# Editing a minibinder against a JAB domain protein

The target is a JAB domain-containing protein from Pseudomonadota. Its binding site spans a helical face around Trp90, a groove near His105 and a loop running through Met123 and Arg125.

Target sequence: MASPLTRLLGWLFGPPPRLRCRRSIWADGVRQLERRTRGGRQESGAYLLGTELPDGGRRILEFVYYDDIDPRALETGEVTIRQTALPRLWEHCRMRGYGVVADVHVHPGSCRQSPSDMASPVMPRAGHIAMILPDFATGAPEPGAIGIYEFLGGGRWADHSAAGRRFVKLEDGA

Starting binder: MTKEEFVKKFAKENKVTELQATNSYYAAPFQWLGIGSGSEMTDEALYEIAKDFLDELLKNGNSIKPGRDR

The 70-residue binder meets this site with its second and third helices and its C-terminal tail. Each round edits the reference, meaning the best design so far. All structures and binding effects here come from computer prediction, not measurement.

## Round 1: Gln31Ile, Leu33Arg, Thr42Ser, Gly67Pro

This variant's predicted binding is far worse than the reference's. In helix 2, Ile31 adds contact with target Arg125, but Arg33 gives up leucine's packing against target Glu52, Arg58 and Val101. Ser42 stays off the interface. Rigid Pro67 may distort the tail, where binder Arg68 loses its hydrogen bond to target His107.

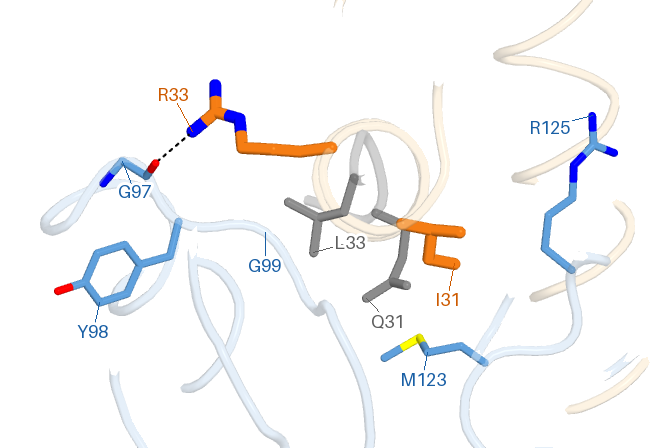
Leu33Arg and Gln31Ile near target Gly99, Met123 and Arg125, with the old binder laid onto the new pose (old side chains gray, new orange, target blue). These views use one predicted model apiece and draw its polar contacts as dashes; a bond that most other predictions lack is treated as absent in the text.

## Round 2: Gln31Ile, Leu33Asp, Pro66Val, Gly67Arg

With these edits, the binder is expected to rank below the reference. Ile31 again reaches target Arg125, but short, charged Asp33 loses leucine's packing. Val66 lacks proline's contacts with target Ile81 and Val122, and Arg67 only grazes the groove.

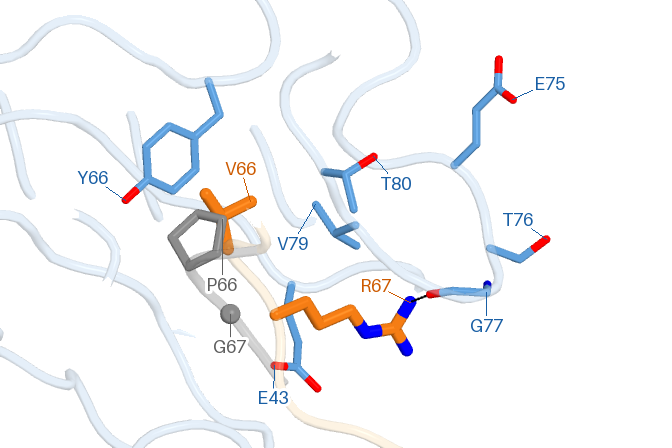
Pro66Val and Gly67Arg near target Glu43, Tyr66 and Val79.

## Round 3: Glu56Tyr, Leu57Asp, Asn62Ala, Asp69Asn

The edits sharply lower predicted affinity, and no reliable pose emerges. In the reference, binder Glu56 rests on target Pro121 and Pro124, while binder Leu57 and Asn62 pack against target Gln83. A charge replacing that leucine may be costly.

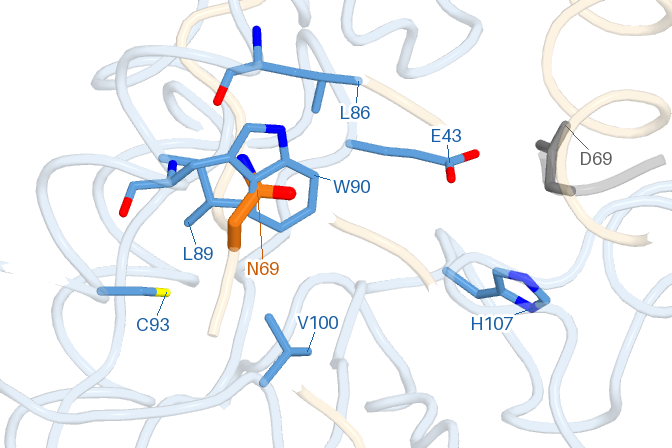
Asp69Asn laid onto the reference pose, with target Glu43 and His107.

## Round 4: Leu33Phe, Asn60Leu, Arg68Ile, Asp69Leu

Modelled binding is judged much worse, again without a trustworthy pose. Ile68 cannot form arginine's salt bridge to target Glu78, and Leu69 brings another greasy side chain to a polar patch. Either could contribute.

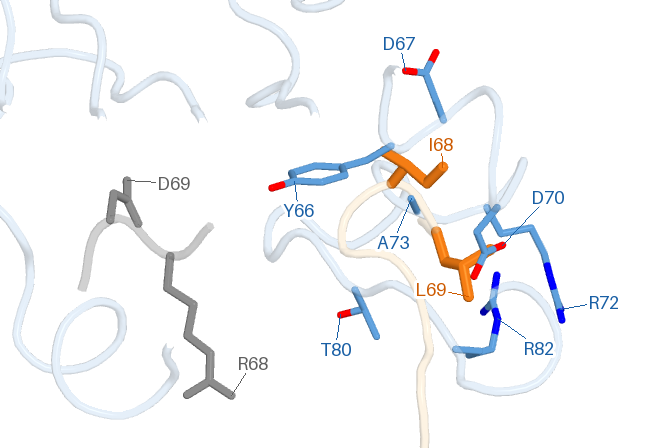
Arg68Ile and Asp69Leu laid onto the reference pose, with target Asp67, Asp70 and Arg72.

## Round 5: Tyr26Glu, Gln31Ile, Leu33Lys, Gly67Arg

This binder is predicted to rank above the reference. Glu26 keeps packing on target Trp90 and turns a hydrogen bond to target Arg94 into a salt bridge. Ile31 covers target Met123 and Arg125, and Lys33 shifts onto target Gly97 through Gly99.

Where glycine made little contact, Arg67 now packs against target His105 and His107 and forms salt bridges with target Glu43 and Asp117. A long, positive side chain suits this acidic groove. It hardly engaged in round 2, so the retained Pro66 may help position it, though no edit can be credited alone. All four carry forward as the new reference.

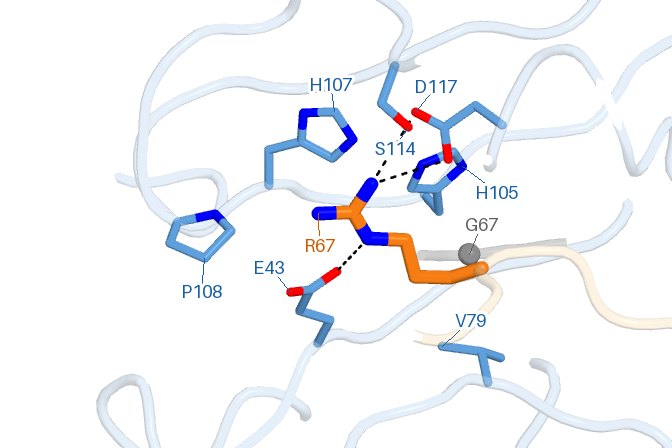
Gly67Arg among target Glu43, His105, His107 and Asp117.

## Round 6: Lys33His, Ile35Arg, Ile49Phe, Lys65Arg

Against the new reference, computed affinity drops steeply. His33 and Arg35 largely leave the target, while Phe49 keeps contact with target Arg125. Arg65 swaps a salt bridge with target Glu78 for one with Asp117, and binder Pro66 loses its packing on target Tyr66, Val79 and Ile81. The tail appears displaced.

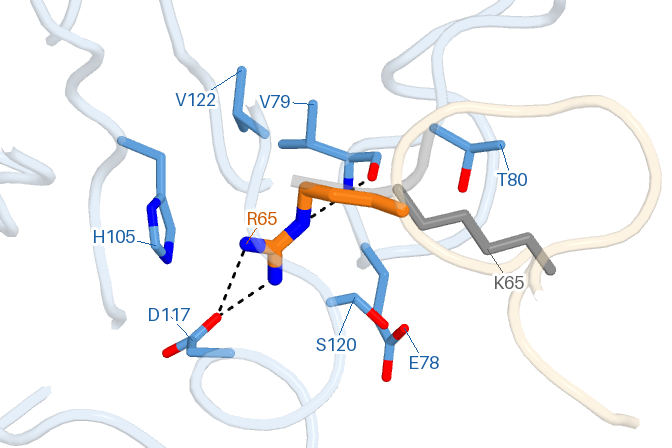
Lys65Arg with target Glu78, Val79 and Asp117.

## Round 7: Glu26Asp, Ile35Leu, Ser37Asn, Glu48Val

The variant's predicted binding is worse. Shorter Asp26 loses the salt bridge to target Arg94, and neutral Val48 in helix 3 loses the one to target Arg125. Leu35 moves from target Arg125 to Gly127. A new backbone hydrogen bond from Asn37 to target Glu52 apparently fails to compensate.

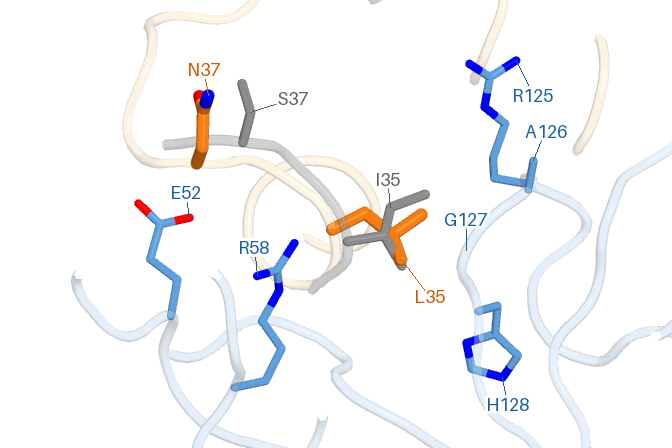
Ile35Leu and Ser37Asn near target Glu52, Arg58 and Gly127.

## Round 8: Gln20His, Ile35Leu, Phe53Tyr, Asn62Ser

The modelled binder ranks far below the reference. His20 makes no lasting contact, and Leu35 still packs on target Arg125. Tyr53 trades phenylalanine's packing on target Leu86 and Trp90 for a hydrogen bond to target Gln83, while Ser62 and binder Asn23 lose their hydrogen bonds to that glutamine's backbone. The added hydroxyl may unsettle this region.

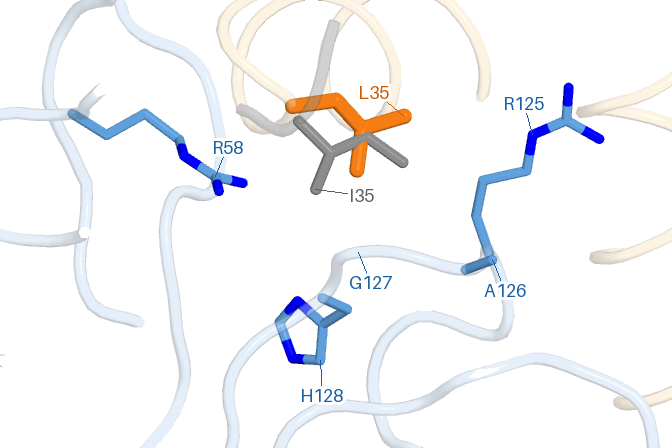
Ile35Leu beside target Arg58, Arg125 and Gly127.

## Round 9: Ile31Ala, Lys33Glu, Glu48Lys, Ile64Val

These edits lower expected affinity. Ala31 hardly reaches target Met123 and Arg125, Glu33 leaves target Gly97 through Gly99, and the charge reversal in Lys48 removes the salt bridge to target Arg125. Val64 preserves its backbone pairing with target Ile81, so the other edits look more responsible.

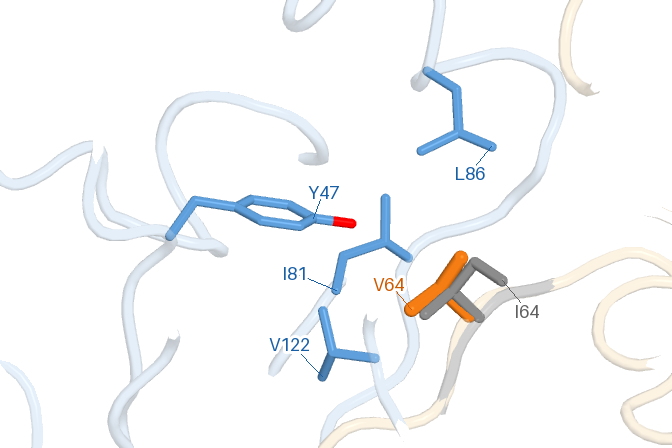
Ile64Val with target Ile81, Leu86 and Val122.

## Round 10: Pro29Lys, Thr42Ser, Tyr47Glu, Glu56Gln

Predicted binding is judged better, though the edited residues' contacts do not explain why. Gln56 packs on target Pro121 and Pro124 as glutamate did, binder Ser42 and Glu47 stay off the interface, and Lys29 lies near the like charge of target Arg94. Removing a proline may steady helix 2. This variant becomes the reference.

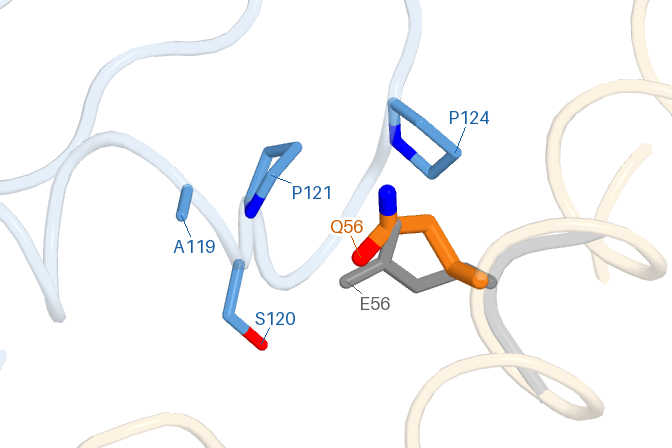
Glu56Gln beside target Pro121 and Pro124.

## Round 11: Phe30Lys, Ile35Asn, Gly38Asn, Glu48Asp

This binder is expected to fall far below the reference, and its placement is uncertain. Phe30 had packed on target Trp90 and Cys93, and Ile35 on target Arg58, Arg125 and Gly127. Their polar replacements probably cover these surfaces poorly.

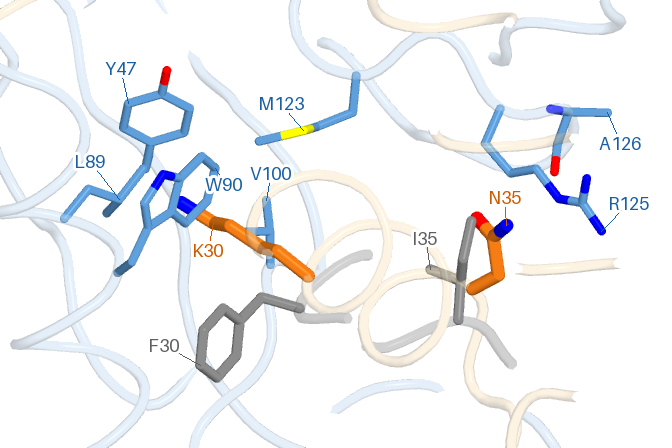
Phe30Lys and Ile35Asn laid onto the reference pose, with target Trp90, Val100 and Arg125.

## Round 12: Leu19Met, Ala27Val, Gln56Arg, Arg68Lys

The edits greatly reduce predicted affinity and leave no dependable pose. Leu19 had packed on target Gln83 and Thr84, and Ala27 on target Trp90. Branched Val27 may crowd that ring, but the cause is unresolved.

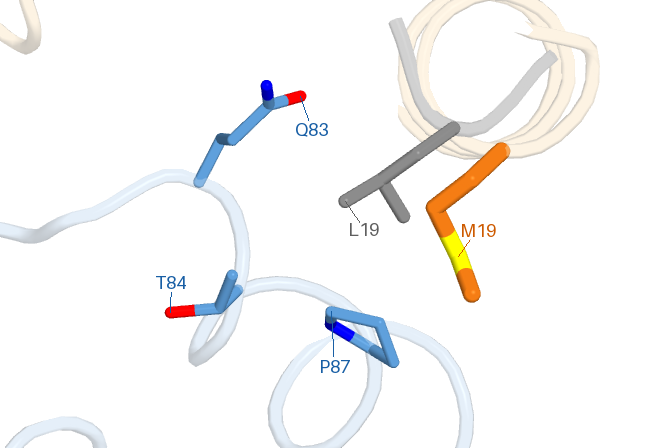
Leu19Met laid onto the reference pose, near target Gln83, Thr84 and Pro87.

## Round 13: Phe30Ser, Gly34Ala, Leu57Arg, Asp69Ile

Computed binding is far worse, with no settled pose. Ser30 removes the aromatic ring from target Trp90, a plausible cause. Ala34 adds bulk and Arg57 adds charge at positions that only brushed the target, while Ile69 makes the tail greasier.

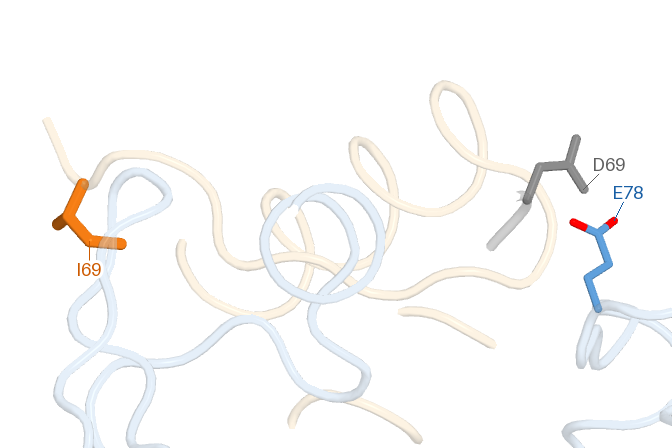
Asp69Ile laid onto the reference pose, beside target Glu78.

## Round 14: Glu26Val, Ala27Leu, Lys33Val, Ile35Asp

The binder is predicted to rank far lower and cannot be placed reliably. Val26 cannot form a salt bridge with target Arg94, and Leu27 again enlarges the side chain facing target Trp90. Val33 and Asp35 probably sacrifice packing as well.

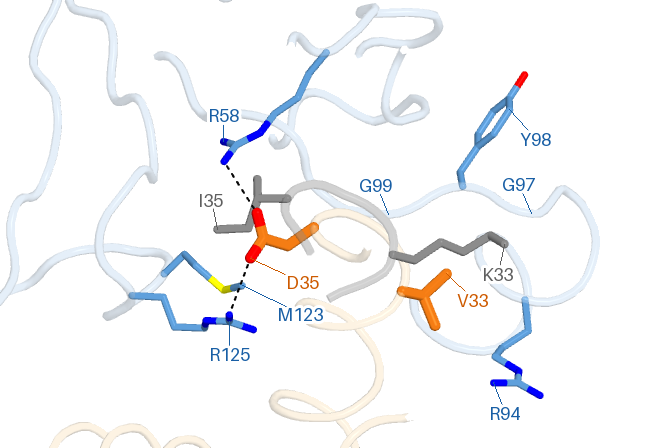
Ile35Asp and Lys33Val with target Arg58, Tyr98 and Arg125.

## Round 15: Glu48Ala, Asn62Ser, Arg68Leu, Asp69Ser

Modelled affinity falls relative to the reference. Ala48 loses the salt bridge to target Arg125, and Ser69 loses backbone hydrogen bonds to target Glu78 and Ser116. Leu68 still touches target Ser120. Ser62 keeps its pairing with target Gln83 this time, suggesting that serine alone did not break it in round 8.

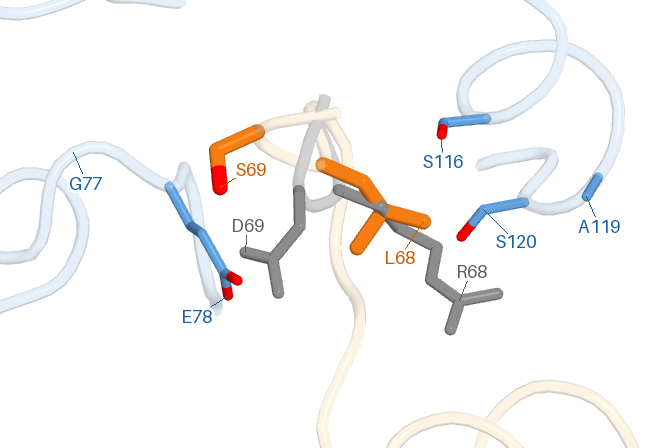
Asp69Ser and Arg68Leu near target Glu78, Ser116 and Ser120.

## Round 16: Leu19Ala, Phe30Ile, Ile64Val, Arg70Ala

The variant's binding is predicted to be worse. Ala19 loses contact with target Gln83 and Thr84, and Ala70 loses a salt bridge to target Glu43. Val64 still pairs with target Ile81. Ile30 stays on target Trp90, which the polar replacements may have been unable to do, but loses the backbone hydrogen bond to target Val100.

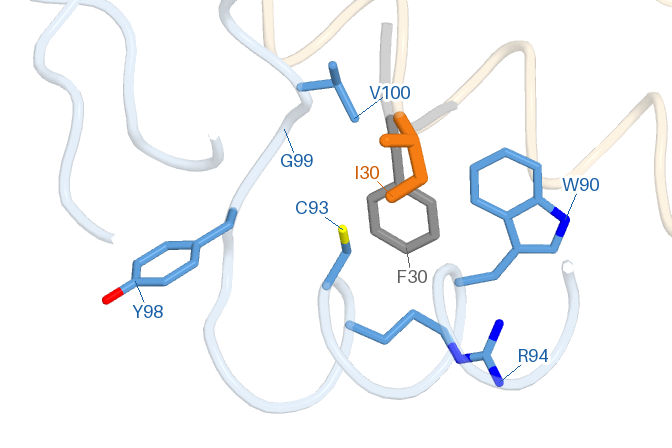
Phe30Ile against target Trp90, Cys93 and Val100.

## The final design

The best design comes from round 10 and carries Tyr26Glu, Pro29Lys, Gln31Ile, Leu33Lys, Thr42Ser, Tyr47Glu, Glu56Gln and Gly67Arg. Its predicted binding is far better than the starting binder's, with a confidently modelled interface.

Final sequence: MTKEEFVKKFAKENKVTELQATNSYEAAKFIWKGIGSGSEMSDEALEEIAKDFLDQLLKNGNSIKPRRDR

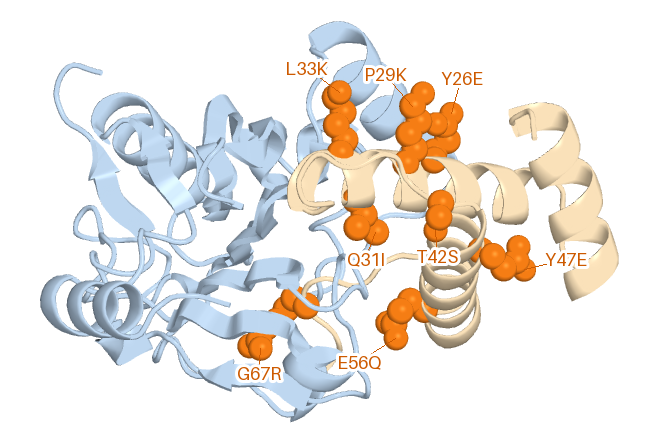
The final complex, with the target pale blue, the binder pale orange and changed side chains as orange spheres.

## What this target wants

Because edits came in groups, individual preferences are inferences. The predictions favor hydrophobic packing on the target's helical face, supplied by binder Leu19, Phe30 and Phe53, with a small Ala27 against target Trp90. Binder Ile31 and Ile35 cover target Arg125, and Lys33 lies along target Gly97 through Gly99. Glutamates at binder positions 26 and 48 have the charge and reach to pair with target Arg94 and Arg125.

In the tail, the predictions favor backbone pairing by binder Asn62 and Ile64, Lys65 beside target Glu78, a well-packed Pro66, and Arg67 between target Glu43 and Asp117.

They disfavor polar residues at binder positions 30 and 35, bulk at 27, charge at 57, shortened or neutralized glutamates at 26 and 48, and changes that dislodge Pro66.